Mutations in an antibody Fv against a Cohnella adhesin

Target, an adhesin from Cohnella: MKISDEAKVILTSALAENDCDCLRVISEAYCCGPELSFELNKRQAHDTATTINGIVVVMDAQTTSKAENITITTNDVGELVMEDAGPSCCS

Starting Fv, numbered sequentially along each chain: VH: QVQLVQSGSELKKPGASVKVSCKASGYTLTSRSMNWVRQAPGQGLEWMGWINGNTGIPTYAQGFTGRFVFSLDTSVSTAYLQISSLKAEDTAVYYCARSTPITITRYGWLYKMDVWGQGTTVTVSS VL: DIQMTQSPSTLSASVGDRVTITCRASQSIGNGLAWYQQKPGKAPKLLIYKAFSLQSGVPSRFSGSGSGTEFTLTISSLQPDDFATYYCQQNGYSRSTFGQGTKLEIK

All structures and binding effects described here came from prediction rather than measurement.

1. VL S94R replaced a CDR-L3 serine that had no stable contact with the target. The variant ranked about level with the starting design, which remained the reference. The arginine formed a salt bridge with target E79, but VH I104 and VH R106 lost packing against target V81 and E35, respectively, which may have offset the gain.

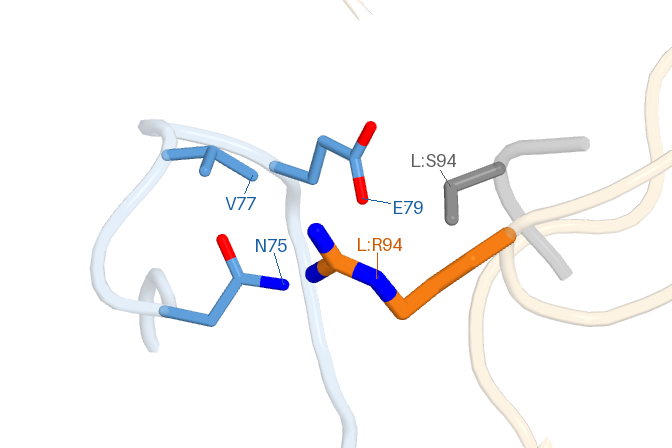
VL S94R near target N75, V77 and E79, with the old side chain gray, the new one orange and target residues blue. In every panel, a dashed line is a polar contact in that particular model; some don't hold up in repeat predictions, and the text doesn't count them.

2. VH T55I changed a CDR-H2 threonine that grazed target V77 and G78. It was computed to be roughly neutral and was not kept. The isoleucine only brushed V77, so its extra hydrophobic surface probably found little to bury against.

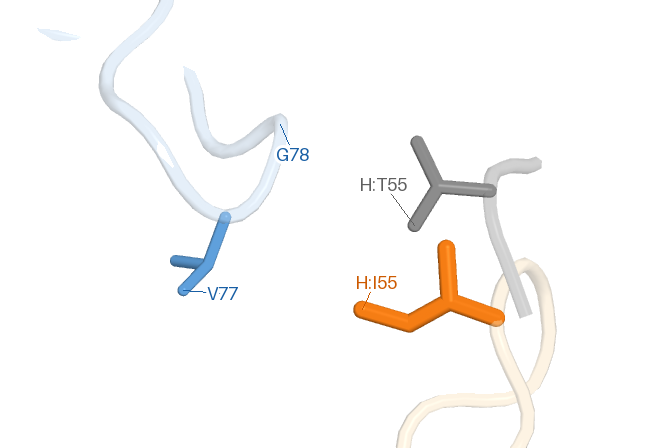
VH T55I beside target V77 and G78.

3. VH Y27W enlarged a CDR-H1 aromatic residue in marginal contact with target E17. The ranking hardly moved, and the reference stood. The tryptophan made no lasting target contact, suggesting that this position was too peripheral for a larger ring to help.

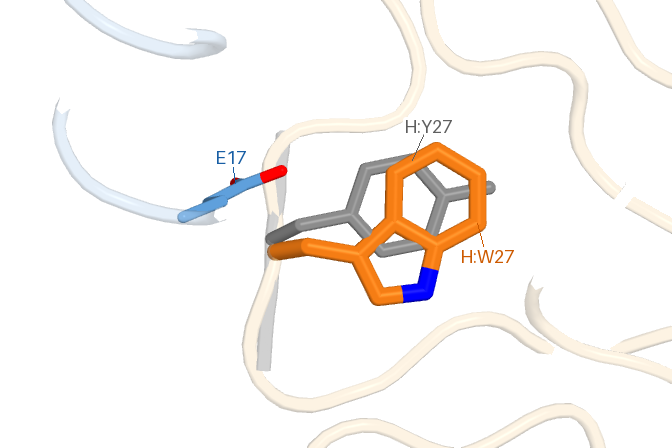
VH Y27W near target E17, with the old binder overlaid on the new pose.

4. VH T59S and VH Y107T were made together. T59, in CDR-H2, had no consistent target contact, while Y107, in CDR-H3, lay against target Y30 and hydrogen-bonded to it. The pair ranked worse and was dropped. Neither new residue engaged the target, and VH T103 lost its packing with target S37. Removal of the tyrosine's ring and far-reaching hydroxyl was the likelier cause, though it was not tested alone.

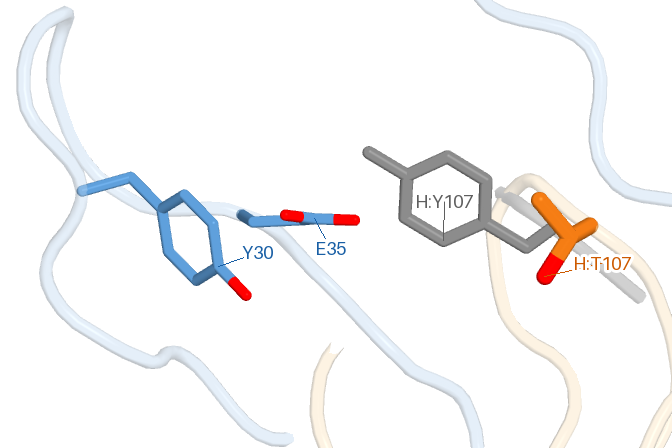
VH Y107T with target Y30 and E35.

5. VL G30F added a side chain at a CDR-L1 glycine that lacked stable target contacts. The mutation was computed to be favorable, and the variant became the reference. The phenylalanine rested against target E28, Y30 and E35. It probably widened the interface by covering the target tyrosine and the nonpolar stems of the glutamates, which glycine could not reach.

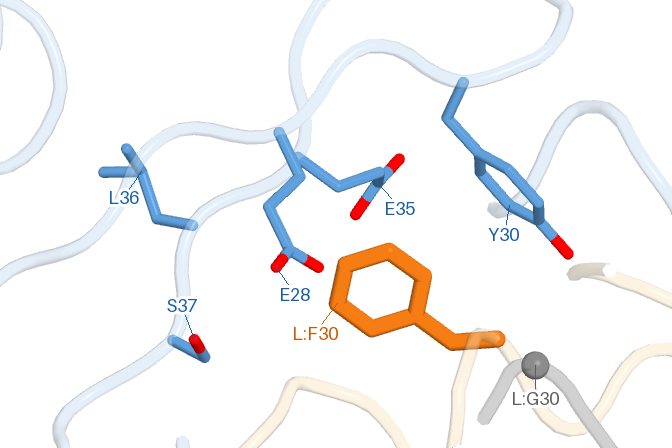
VL G30F among target E28, Y30, E35, L36 and S37.

6. VH T103A and VH I104L altered neighbors in CDR-H3. T103 had hydrogen-bonded to the backbone of target F38 and leaned on target E39; I104 had paired its backbone with F38 and contacted target I72 and L80. This variant ranked better, and both mutations were carried forward. The alanine retained only the E39 contact, while the leucine reproduced the isoleucine's interactions. These contacts did not explain the gain, and neither mutation could be credited alone.

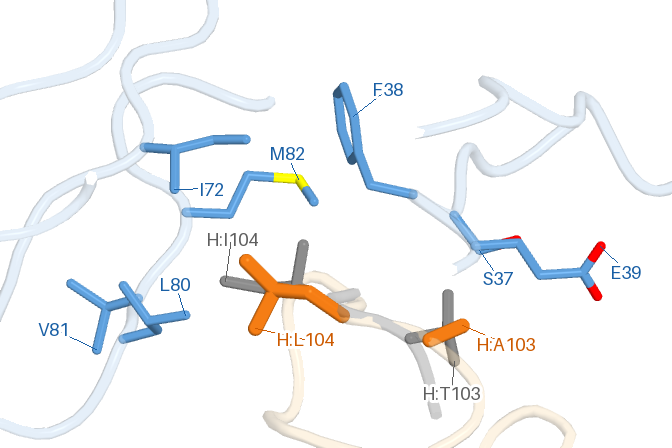
VH T103A and VH I104L with target F38, E39, I72, L80 and nearby residues.

7. VH T100R and VH L104M changed two CDR-H3 residues, the first skimming target N18, the second backbone-bonded to target F38 and seated against target I72 and L80. The result ranked about the same as the reference and was not adopted. The arginine hydrogen-bonded to N18, and the methionine added target V81 and M82 to the leucine's contacts. VH R106 lost a hydrogen bond to the backbone of target A85; this, or the cost of ordering two flexible side chains, may have cancelled the gains.

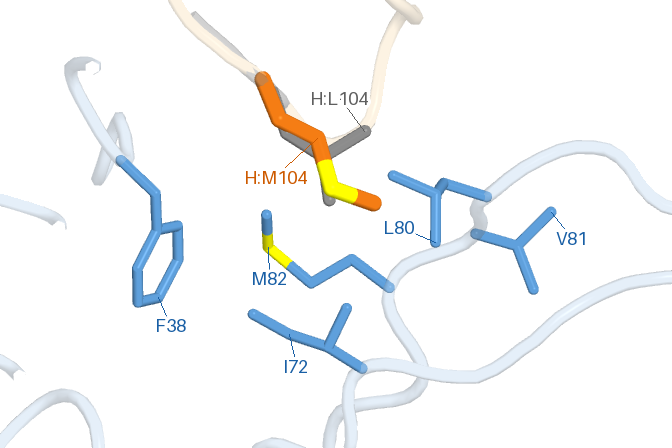
VH L104M among target F38, I72, L80, V81 and M82.

8. VH P101L was paired with VH R106H, both in CDR-H3. The proline had rested on target N18 and L40. The arginine had formed a salt bridge with target E35, contacted target A85 and S88, and hydrogen-bonded to the target backbone at A85 and G86. The combination was computed to be unfavorable and was discarded. The leucine made only glancing contacts, and the histidine lay against target M82 instead. Being shorter and mostly uncharged, histidine was probably a poor substitute, although the leucine may also have contributed.

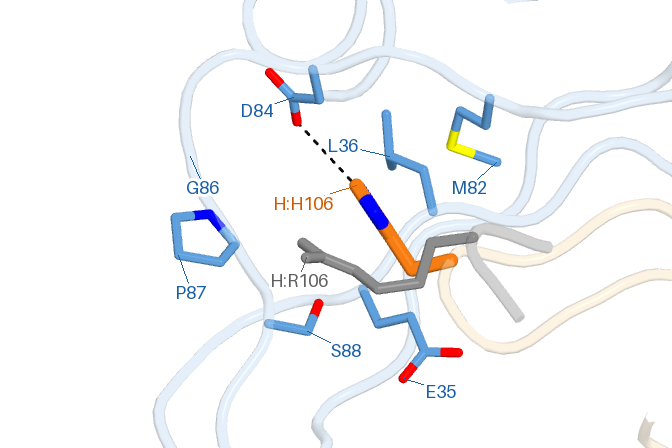
VH R106H near target E35, M82, G86 and S88.

9. VH A103Y put a large aromatic residue where alanine had touched target E39. It ranked far worse, so the alanine stayed. The tyrosine contacted target S37 and E39, but VL S28 and VL F30 lost hydrogen bonds to target Y30, as did VH R106 to target A85. The ring probably crowded the interface and displaced nearby loops.

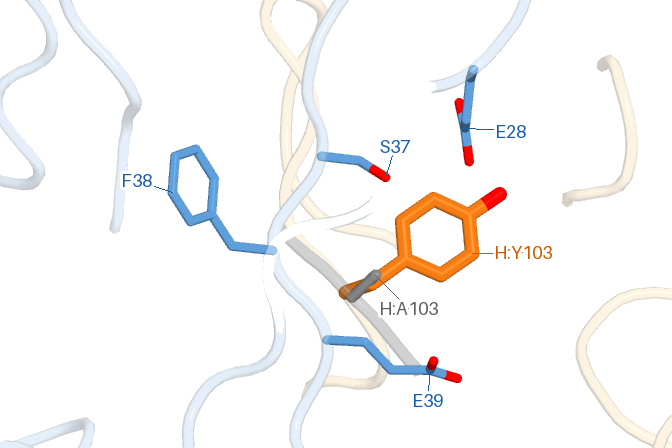
VH A103Y with target E28, S37, F38 and E39.

10. VH T100F and VH R106E replaced the threonine near target N18 and the arginine that held target E35 and the A85–S88 stretch. The variant ranked worse than the reference and was set aside. The phenylalanine settled against N18, while the glutamate contacted target P34 and M82 and came close to target D84. Trading a salt bridge for repulsion between acidic groups was a plausible cause, but the mutations were not separated.

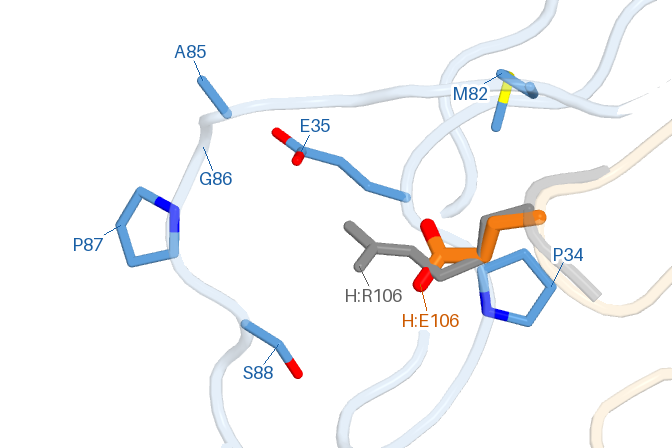
VH R106E near target P34, E35, M82 and S88.

11. VH T105L came with VL K50N. The CDR-H3 threonine had lightly touched target L36, S37 and M82, and the CDR-L2 lysine had formed a salt bridge with target E39. Together they were computed to be strongly unfavorable, and neither was kept. Both new residues merely brushed the target, and VH R106 lost its hydrogen bonds to target A85 and G86. The missing salt bridge or a shift in CDR-H3 may have outweighed new contacts elsewhere, including a salt bridge from VH R98 to target E17.

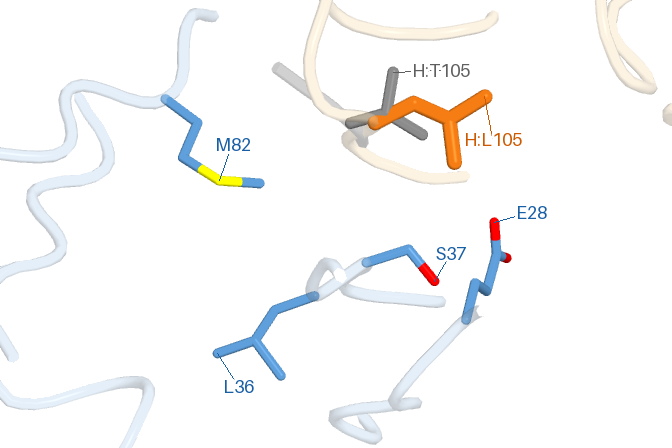
VH T105L with target E28, L36, S37 and M82.

12. VH P101R replaced the proline lying against target N18 and L40. This variant ranked better and took over as the reference. The arginine made only light contacts with target I10, A14, E17, N18 and L40, while VH T105 gained packing with target S37 and VH W109 with target A14. The benefit may have come from CDR-H3 settling more closely, or from positive charge near E17, although no salt bridge appeared.

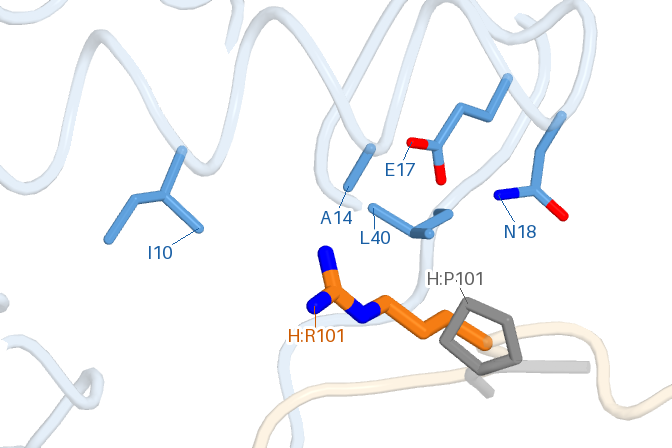
VH P101R among target I10, A14, E17, N18 and L40.

13. VH A103G removed the methyl group that contacted target E39. The mutation was computed to be highly unfavorable and was dropped. Glycine only skimmed target F38, E39 and L40, and packing was lost between VH R106 and target E35 and between VH W109 and target L11. Alanine probably filled a small space and restrained the loop, without the crowding inferred for tyrosine.

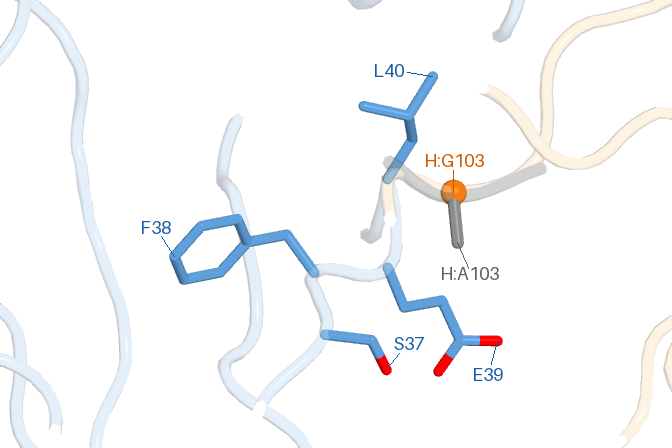
VH A103G beside target S37, F38, E39 and L40.

14. VH R106Y was combined with VL S53W. The arginine had paired with target E35 and touched target S88, while the CDR-L2 serine grazed target E39. The pair ranked worse, leaving the reference unchanged. The tyrosine lay against target G33 and P34, and the tryptophan still only grazed E39. VH Y107 also lost its hydrogen bond to S88. Loss of the E35 salt bridge was again a likely factor, though not an isolated one.

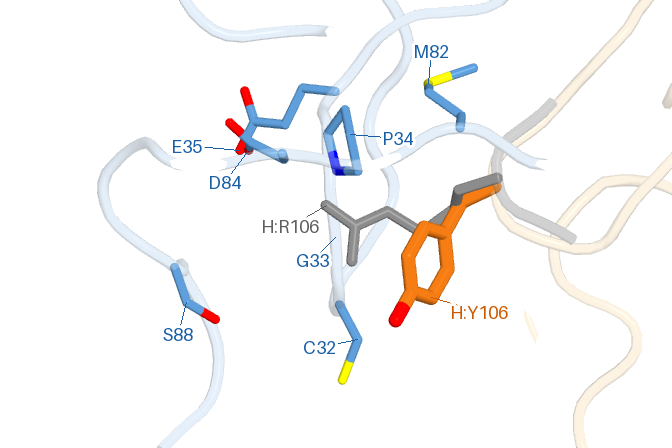
VH R106Y near target G33, P34, E35 and S88.

15. VL N31K changed a CDR-L1 asparagine that hydrogen-bonded to target E28. Its computed effect was about neutral, and the asparagine was retained. The lysine lay along E28 and formed a salt bridge with it, but VL F30 lost its packing there, as did VH T105 at target S37. The mutation apparently exchanged interactions of similar value.

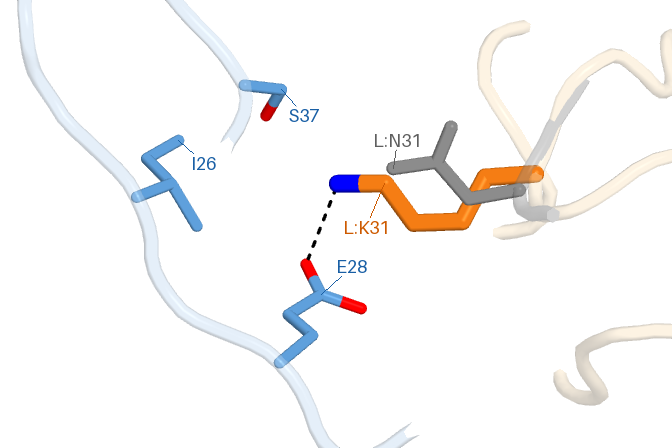
VL N31K with target I26, E28 and S37.

16. VH I102E introduced a charge at a CDR-H3 residue whose backbone hydrogen-bonded to that of target L40. The variant ranked worse and was not carried forward. The backbone bond survived, but VL S28 and VL F30 lost hydrogen bonds to target Y30, and VL N31 to target E28. Repulsion from nearby target E39, or loss of isoleucine's preference for an extended backbone, may have shifted the Fv.

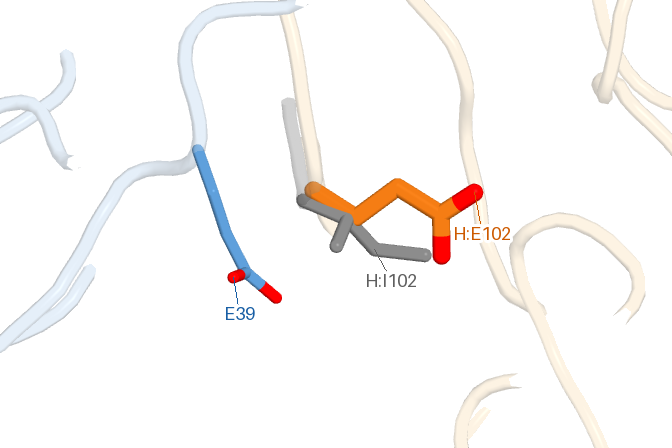
VH I102E beside target E39.

The best design overall was variant 12, carrying VL G30F, VH P101R, VH T103A and VH I104L. It ranked far better than the start, and its interface was predicted with confidence.

Final Fv: VH: QVQLVQSGSELKKPGASVKVSCKASGYTLTSRSMNWVRQAPGQGLEWMGWINGNTGIPTYAQGFTGRFVFSLDTSVSTAYLQISSLKAEDTAVYYCARSTRIALTRYGWLYKMDVWGQGTTVTVSS VL: DIQMTQSPSTLSASVGDRVTITCRASQSIFNGLAWYQQKPGKAPKLLIYKAFSLQSGVPSRFSGSGSGTEFTLTISSLQPDDFATYYCQQNGYSRSTFGQGTKLEIK

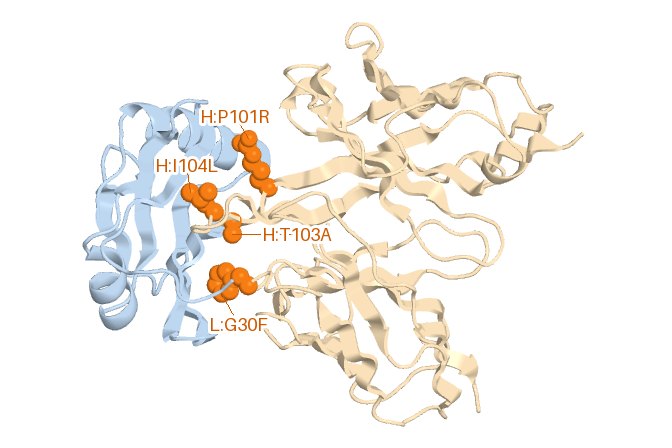
The final complex, with the target pale blue, the Fv pale orange and side chains that differ from the start as orange spheres.

The predictions favored a CDR-H3 that paired with the target's strand, through backbone hydrogen bonds from VH I102 and L104 to target L40 and F38. Hydrophobic side chains supported this pairing, with VH L104 against target I72, L80 and M82, and VH W109 against target L11, A14, L40 and L80. Alanine suited VH 103, and arginine was preferred to proline at VH 101. Aromatic rings at VL 30 and VH 107 covered target Y30, while positive charges met the acidic surface, VH R106 at target E35 and VL K50 at target E28 and E39.

The models argued against glycine or tyrosine at VH 103 and glutamate at VH 102. They also disfavored variants lacking VH R106, VH Y107 or VL K50, although each of those losses came with a second mutation. Extra salt bridges from VL 31 or VL 94, which came at the expense of existing packing, brought no predicted gain in binding.